# Substitutions in a minibinder against ribosomal protein uL5

The target was large ribosomal subunit protein uL5.

Target sequence: MTTTEKALPRLKQRYREEIREALQQEFNYANVMQIPGVVKVVVNMGVGDAARDAKLINGAINDLALITGQKPEVRRARKSIAQFKLREGMPIGARVTLRGDRMWEFLDRLISIALPRIRDFRGLSPKQFDGTGNYTFGLNEQSMFHEIDVDSIDRPRGMDITVVTTATNDAEGRALLRALGFPFKEN

Starting minibinder sequence: ETEMQKWKERLMEAYLKEKGIKKNATLKEVREFIKFFKEVFGEDFFDGRFLQKILERFGKKYKKELRR

Computed backbone of the complex, before any changes:
Amino acid sequence: MTTTEKALPRLKQRYREEIREALQQEFNYANVMQIPGVVKVVVNMGVGDAARDAKLINGAINDLALITGQKPEVRRARKSIAQFKLREGMPIGARVTLRGDRMWEFLDRLISIALPRIRDFRGLSPKQFDGTGNYTFGLNEQSMFHEIDVDSIDRPRGMDITVVTTATNDAEGRALLRALGFPFKEN
Amino acid sequence: ETEMQKWKERLMEAYLKEKGIKKNATLKEVREFIKFFKEVFGEDFFDGRFLQKILERFGKKYKKELRR
Repeated sequence: MTTTEKALPRLKQRYREEIREALQQEFNYANVMQIPGVVKVVVNMGVGDAARDAKLINGAINDLALITGQKPEVRRARKSIAQFKLREGMPIGARVTLRGDRMWEFLDRLISIALPRIRDFRGLSPKQFDGTGNYTFGLNEQSMFHEIDVDSIDRPRGMDITVVTTATNDAEGRALLRALGFPFKEN
Repeated sequence: ETEMQKWKERLMEAYLKEKGIKKNATLKEVREFIKFFKEVFGEDFFDGRFLQKILERFGKKYKKELRR
């Protein structure tokens, strides 16, 4: 039968065919519903104190759209806080939420292409889990993504990337991401 | 360190300074800190990177409270 799903992302296929079973063996899950999986990937470019400059938020929007292939949403403060020089509605960053096949394709490019291009890369910290198996790390610039034209970069823009999982604890989340190929530090 | 994480840390320190919270925050103070930032910025303000900075600042004993 010719399938219309011939473009299944290779990392998604590895997860289904290899990684699920490996995790089941490692943790002895009694129910296949307990096997952790990836729910979504959130990529956030915060503009911080410079949020009042519209060029900075627009640059973040453009870079995220190129990197992810998806239009970002603008994140805004929910309340005015004079102490922080914040006004309600003030843009504080741009965010993309990736799900499904776009998520798997992004993870594959991240692990296989972007992370290896980081200069002096020593691995990802294994500690940046939130206590429920979700992981966040940062990149200090956008140039490691091939979608970005290096000659057109106006400024380096970092991003925080969060992988949301169905794991119930950090140990299971870490095992999931390691199996997917995330290059964690061993020291 | 990304600009967003540097900004979050600056906001945390400004909050602690205004509230007069020193190195040894009480449980009540940590709960109000969490509530305040969730109300202003939403639940996703407390990602795994920021959680590590909070644990370094307040101590590992509050790890369970930060999940709430």

Nothing here was measured; every structure and every effect on binding is a computed prediction.

## M4A

Shortening binder M4 to alanine was predicted to be tolerated, and the starting design remained the reference. The methionine, in helix 1, had rested against target G46, whereas alanine only grazed N44, G46 and D160. Methionine apparently contributed little there.

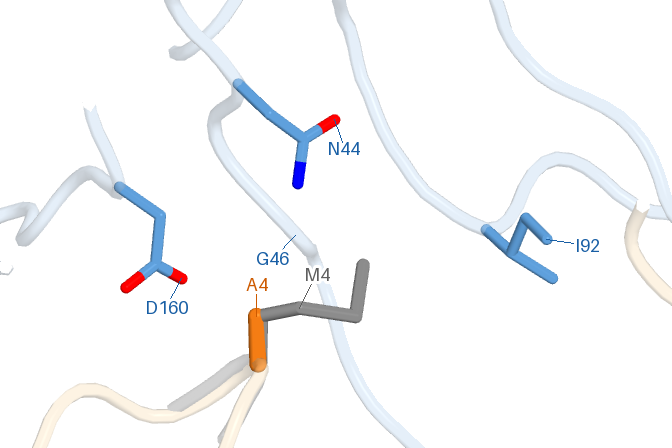
M4A beside target N44, G46, I92 and D160, with the old side chain in gray, the new one in orange and target residues in blue. These views use one predicted model apiece and draw its polar contacts as dashes; the text follows the consensus of the predictions, so the two can differ.

## L11W

Predicted affinity was essentially unchanged by L11W, which was not kept. In helix 1, leucine had touched target F84, and tryptophan reached L86 as well. However, binder W7 lost its hydrogen bond to target D49 and its contact with I92, and binder R10 lost its salt bridge to D49. The gain and the losses may have cancelled.

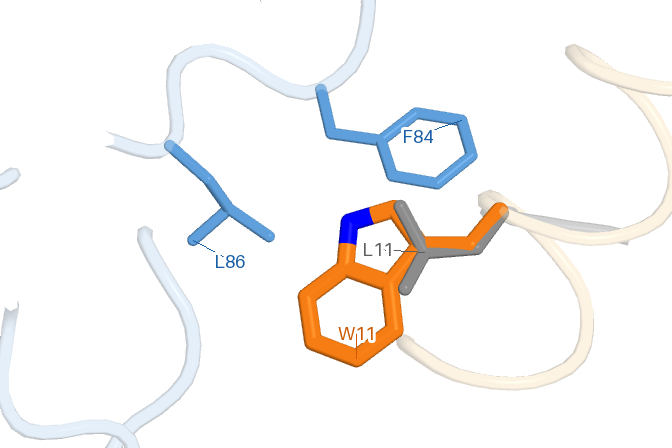
L11W with target F84 and L86.

## R49K

R49K was predicted to be neutral, so the reference stood. This helix 3 arginine had lain across target Q128, T136, F137 and G138 and formed a salt bridge with D160. Lysine retained only Q128 and T136, suggesting that the other interactions were dispensable.

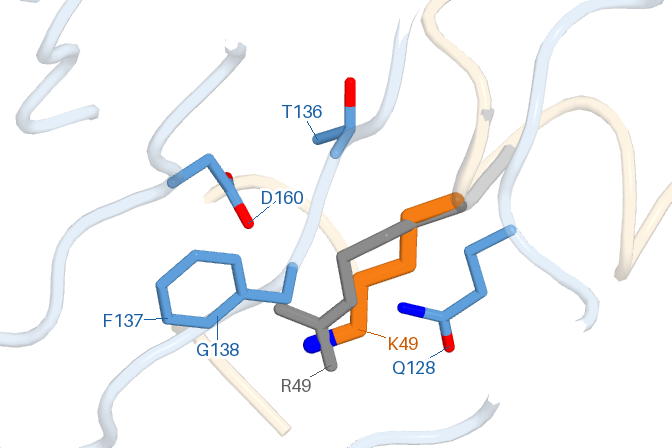
R49K with target Q128, T136, F137, G138 and D160.

## M4K+G42D

This pair was predicted to weaken binding and was dropped. Lysine 4 kept the contact with target G46 and added N44. In the loop after helix 2, glycine 42 had scarcely reached target R78, while aspartate made salt bridges to R75 and R95. Binder F41 gained a backbone hydrogen bond to target R78, and binder A14 lost one to Q83. These mostly favorable-looking changes did not explain the result.

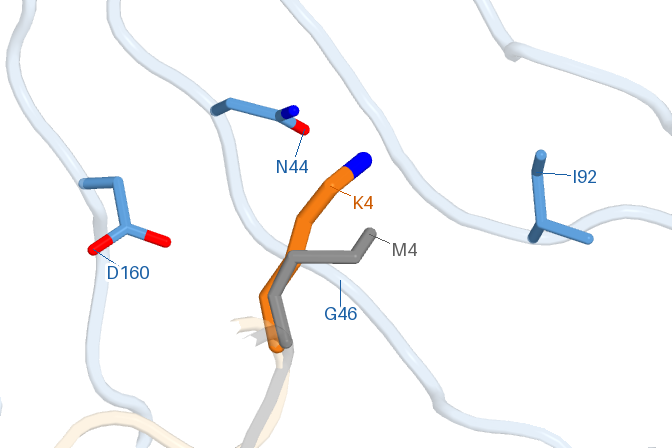
M4K with target N44, G46, I92 and D160.

## M4F

Predicted affinity was higher with M4F, and this mutant became the reference. Where methionine had touched target G46, phenylalanine covered both G46 and G48. Glycines leave the backbone exposed, and a flat ring probably suited that surface better than methionine or alanine did. The improvement came even though binder R49 lost its contact with target F137 and its salt bridge to D160.

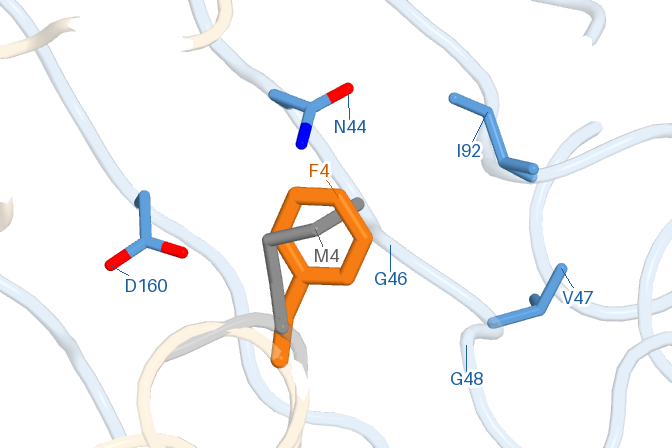
M4F with target N44, G46, V47, G48, I92 and D160.

## G48A+L51K

Together, G48A+L51K were predicted to strengthen binding greatly, and both joined M4F in the reference. Binder G48, in helix 3, had offered only a backbone hydrogen bond to target T136. Alanine preserved it and nestled against D130, N134, Y135 and T136. Lysine 51 touched target D130 as leucine had, now placing a positive charge near that acid. Elsewhere, binder D44 gained contact with target R75, and binder K63 formed a hydrogen bond to the backbone of G131.

The added methyl may have filled a small hollow while steadying the helix, but neither substitution was tested alone, so the credit belongs to the pair.

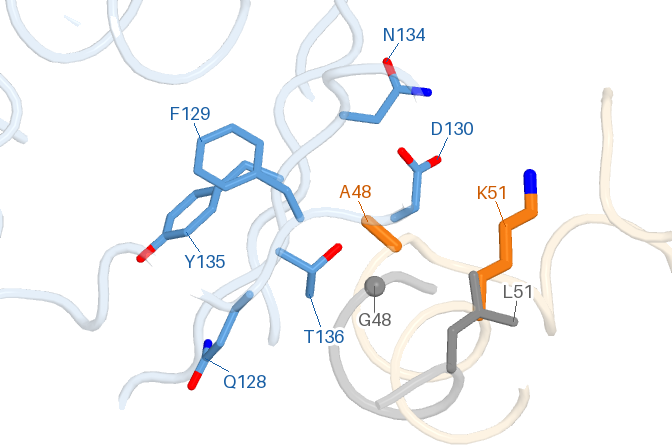
G48A+L51K with target Q128, F129, D130, N134, Y135 and T136.

## K63R+R67N

The K63R+R67N mutant showed no appreciable change in predicted affinity and was set aside. Both positions lay in the binder's C-terminal loop. Arginine 63 stayed against target G131 and T132 but lacked the lysine's hydrogen bond to the G131 backbone. Binder R67 had no stable partner in the reference, and asparagine merely brushed target D130 and T132. This edge of the interface seemed permissive.

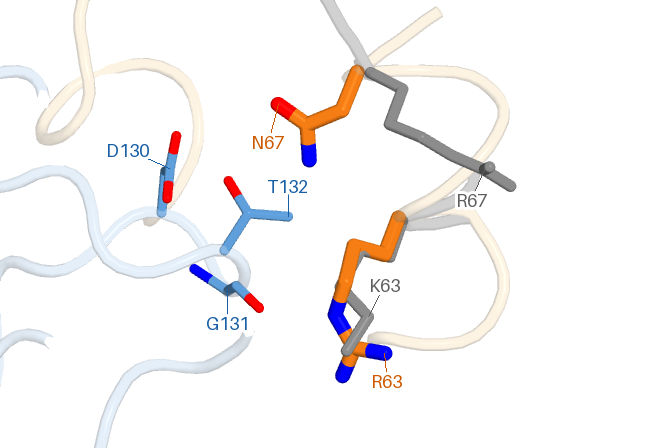
K63R+R67N with target D130, G131 and T132.

## F4L+E39L

Predicted affinity was much lower for F4L+E39L, and the reference was retained. Leucine 4 touched target N44, G46 and D160 but gave up the ring's contact with G48. In helix 2, leucine 39 lay against target K79 without the salt bridge that glutamate had made. Binder D44 also lost its packing against target R75, and binder K63 its hydrogen bond to G131. Losing the ring, the charge pair or both could have outweighed a new salt bridge from binder K51 to target D130.

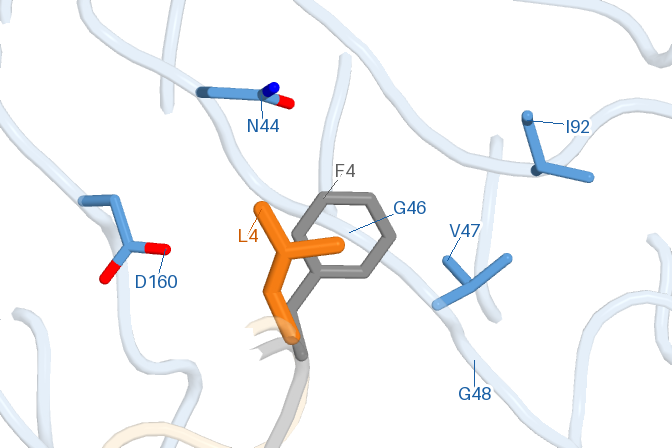
F4L with target N44, G46, V47, G48, I92 and D160.

## F37W+D44R

F37W+D44R was predicted to be severely damaging and was discarded. Binder F37, in helix 2, had leaned on target F84, and the loop residue D44 had formed salt bridges with target R75 and R95. Neither replacement held a lasting contact, and binder F41 also came away from F84. An arginine facing two arginines was probably repelled, although the bulk of tryptophan may have contributed too.

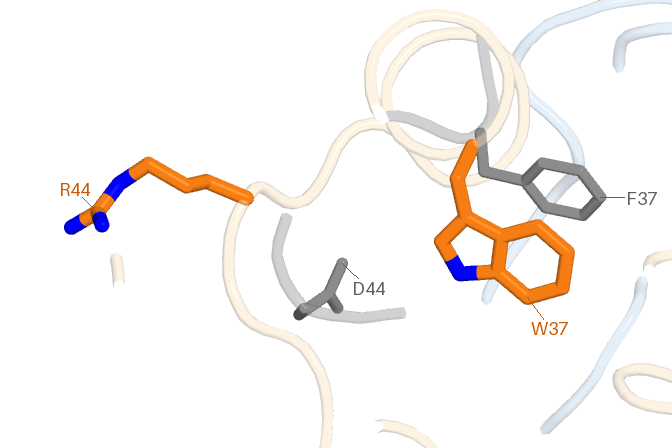
F37W+D44R, with the old binder laid onto the new pose and no target residue near enough to be drawn.

## A14K

Lysine at binder position 14 was predicted to be tolerated, without displacing the reference. It preserved alanine's backbone hydrogen bond to target Q83 and added packing against Q83 and F84. A backbone interaction can survive a change of side chain, and the extra contact from helix 1 apparently added little.

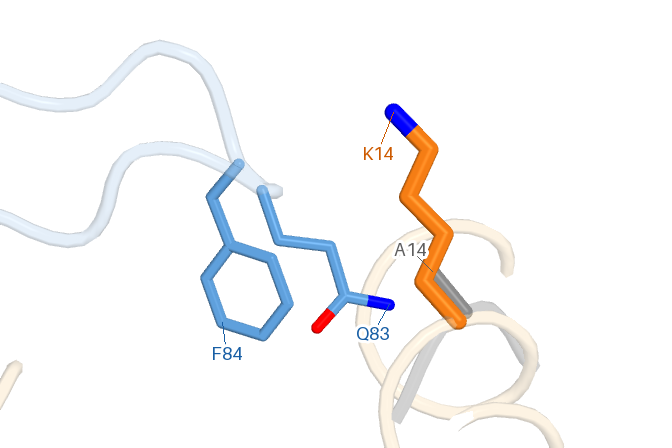
A14K with target Q83 and F84.

## L11F+R68S

These substitutions were predicted to weaken binding sharply and were not carried forward. Neither arginine nor serine at the binder's last position engaged the target steadily. Phenylalanine 11 met target F84 as leucine had, and binder W7 gained contact with it, but binder F36 and F37 both lost theirs, and A14 lost its hydrogen bond to target Q83. The new ring may have rearranged the cluster around F84. Size alone could not be the reason, since tryptophan had been tolerated in the starting design, and an effect of R68S was not excluded.

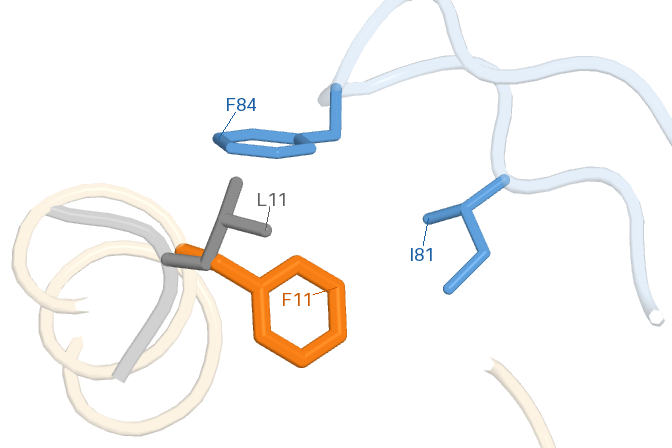
L11F with target I81 and F84.

## F36Y+R49K

With F36Y+R49K, predicted affinity fell, leaving the reference in place. In helix 2, binder F36 had touched target I81 and F84, whereas tyrosine kept only I81. Lysine 49 made the same contacts as arginine, with target Q128 and T136. Because R49K alone had been neutral earlier, the likelier cause was the tyrosine hydroxyl, a polar group beside a hydrophobic patch.

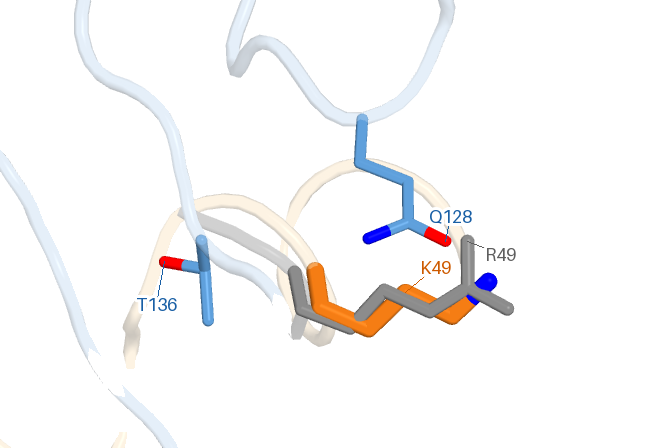
R49K with target Q128 and T136.

## F41L+D47T

This mutant was predicted to be highly damaging to binding and was rejected. Binder F41, in helix 2, had sat among target F84, L86 and I92, while the loop residue D47 had touched target T136, close to the like charge of D160. The mutant could not be placed reliably on the target, so there were no new contacts to interpret. Loss of the central ring was a plausible cause, but could not be separated from D47T.

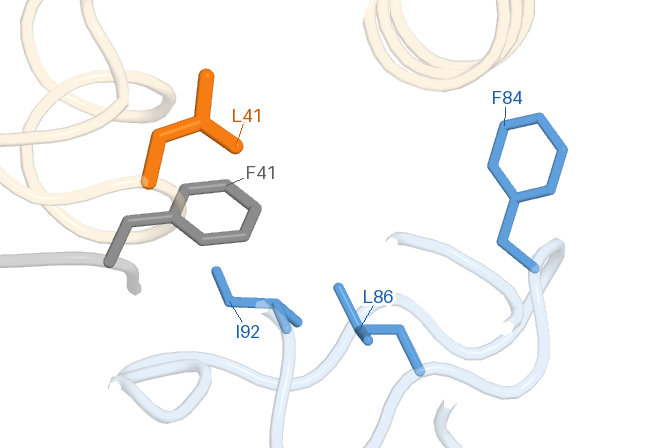
F41L with target F84, L86 and I92.

## E18K

Reversing the charge at binder position 18 left predicted affinity about level, and the reference kept its glutamate. Both side chains reached from helix 1 to the uncharged target Q83, which may explain the indifference. Binder K63 lost its hydrogen bond to target G131, again at no evident cost.

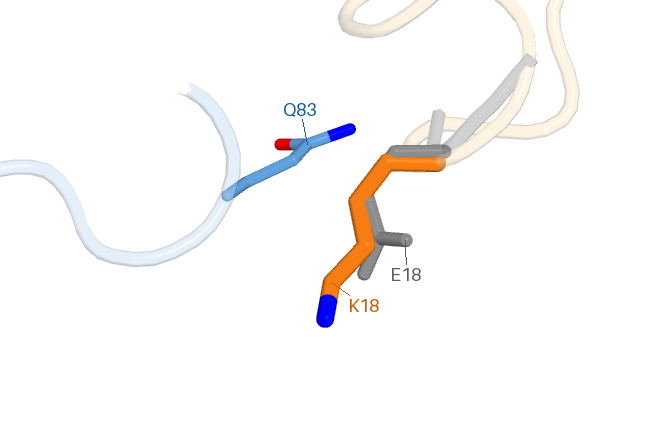
E18K with target Q83.

## Q5D+R49P

A large drop in predicted affinity followed Q5D+R49P, and neither substitution was kept. Binder Q5, in helix 1, had hydrogen-bonded to target D160; aspartate instead set a negative charge beside it, and binder T2 lost its packing there. Proline 49 retained target T136 but not Q128, and the neighboring binder A48 lost contact with N134. Charge repulsion and a distorted start to helix 3 were both reasonable explanations.

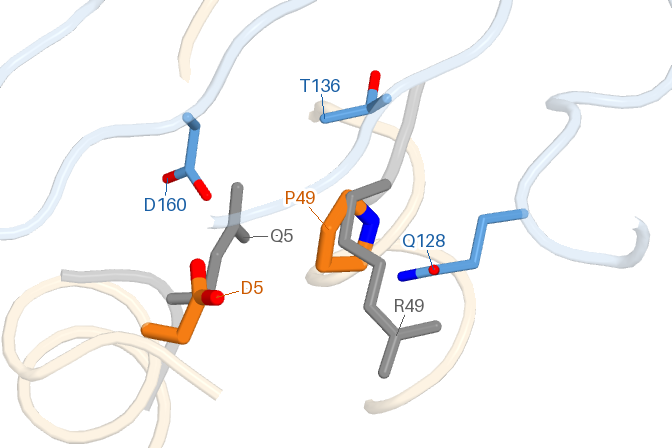
Q5D+R49P with target Q128, T136 and D160.

## F41Y

F41Y was predicted to weaken binding and was not adopted. Tyrosine touched the same target residues as phenylalanine, F84, L86 and I92, so the contacts alone did not explain the loss. Burying a hydroxyl among these nonpolar side chains may have carried a desolvation cost.

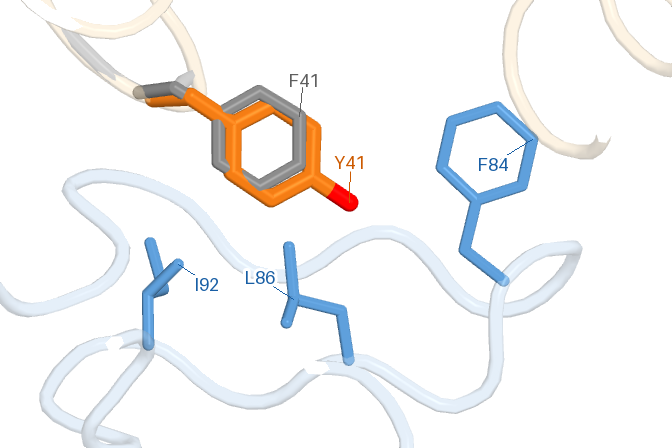
F41Y with target F84, L86 and I92.

## The final design and what uL5 wants from a binder

The best design was M4F+G48A+L51K, with a predicted affinity far higher than that of the start.

Final sequence: ETEFQKWKERLMEAYLKEKGIKKNATLKEVREFIKFFKEVFGEDFFDARFKQKILERFGKKYKKELRR

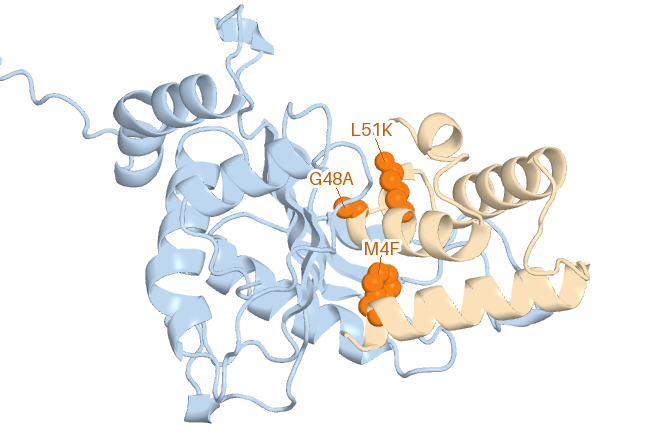
The final complex, with the target in pale blue, the binder in pale orange and the side chains of M4F+G48A+L51K as orange spheres.

The predictions favored a nonpolar cluster of binder L11, F36, F37 and F41 against target I81, F84, L86 and I92, along with an aromatic ring at binder position 4 over target G46 and G48. In helix 3, they favored alanine 48 near target T136 combined with lysine 51 beside D130. The best design also retained complementary polar partners: binder E39 for target K79, D44 for R75 and R95, and a neutral Q5 for D160, although these were changed only in double mutants.

Binder positions 14, 18, 63 and 67 accepted the substitutions tried, and position 49 accepted lysine. The predictions argued against a hydroxyl at position 41 and probably at 36. With the caution due to paired substitutions, they also disfavored leucine in place of the rings at 4 and 41, phenylalanine at 11, tryptophan at 37, proline at 49, and new like charges facing target R75, R95 or D160.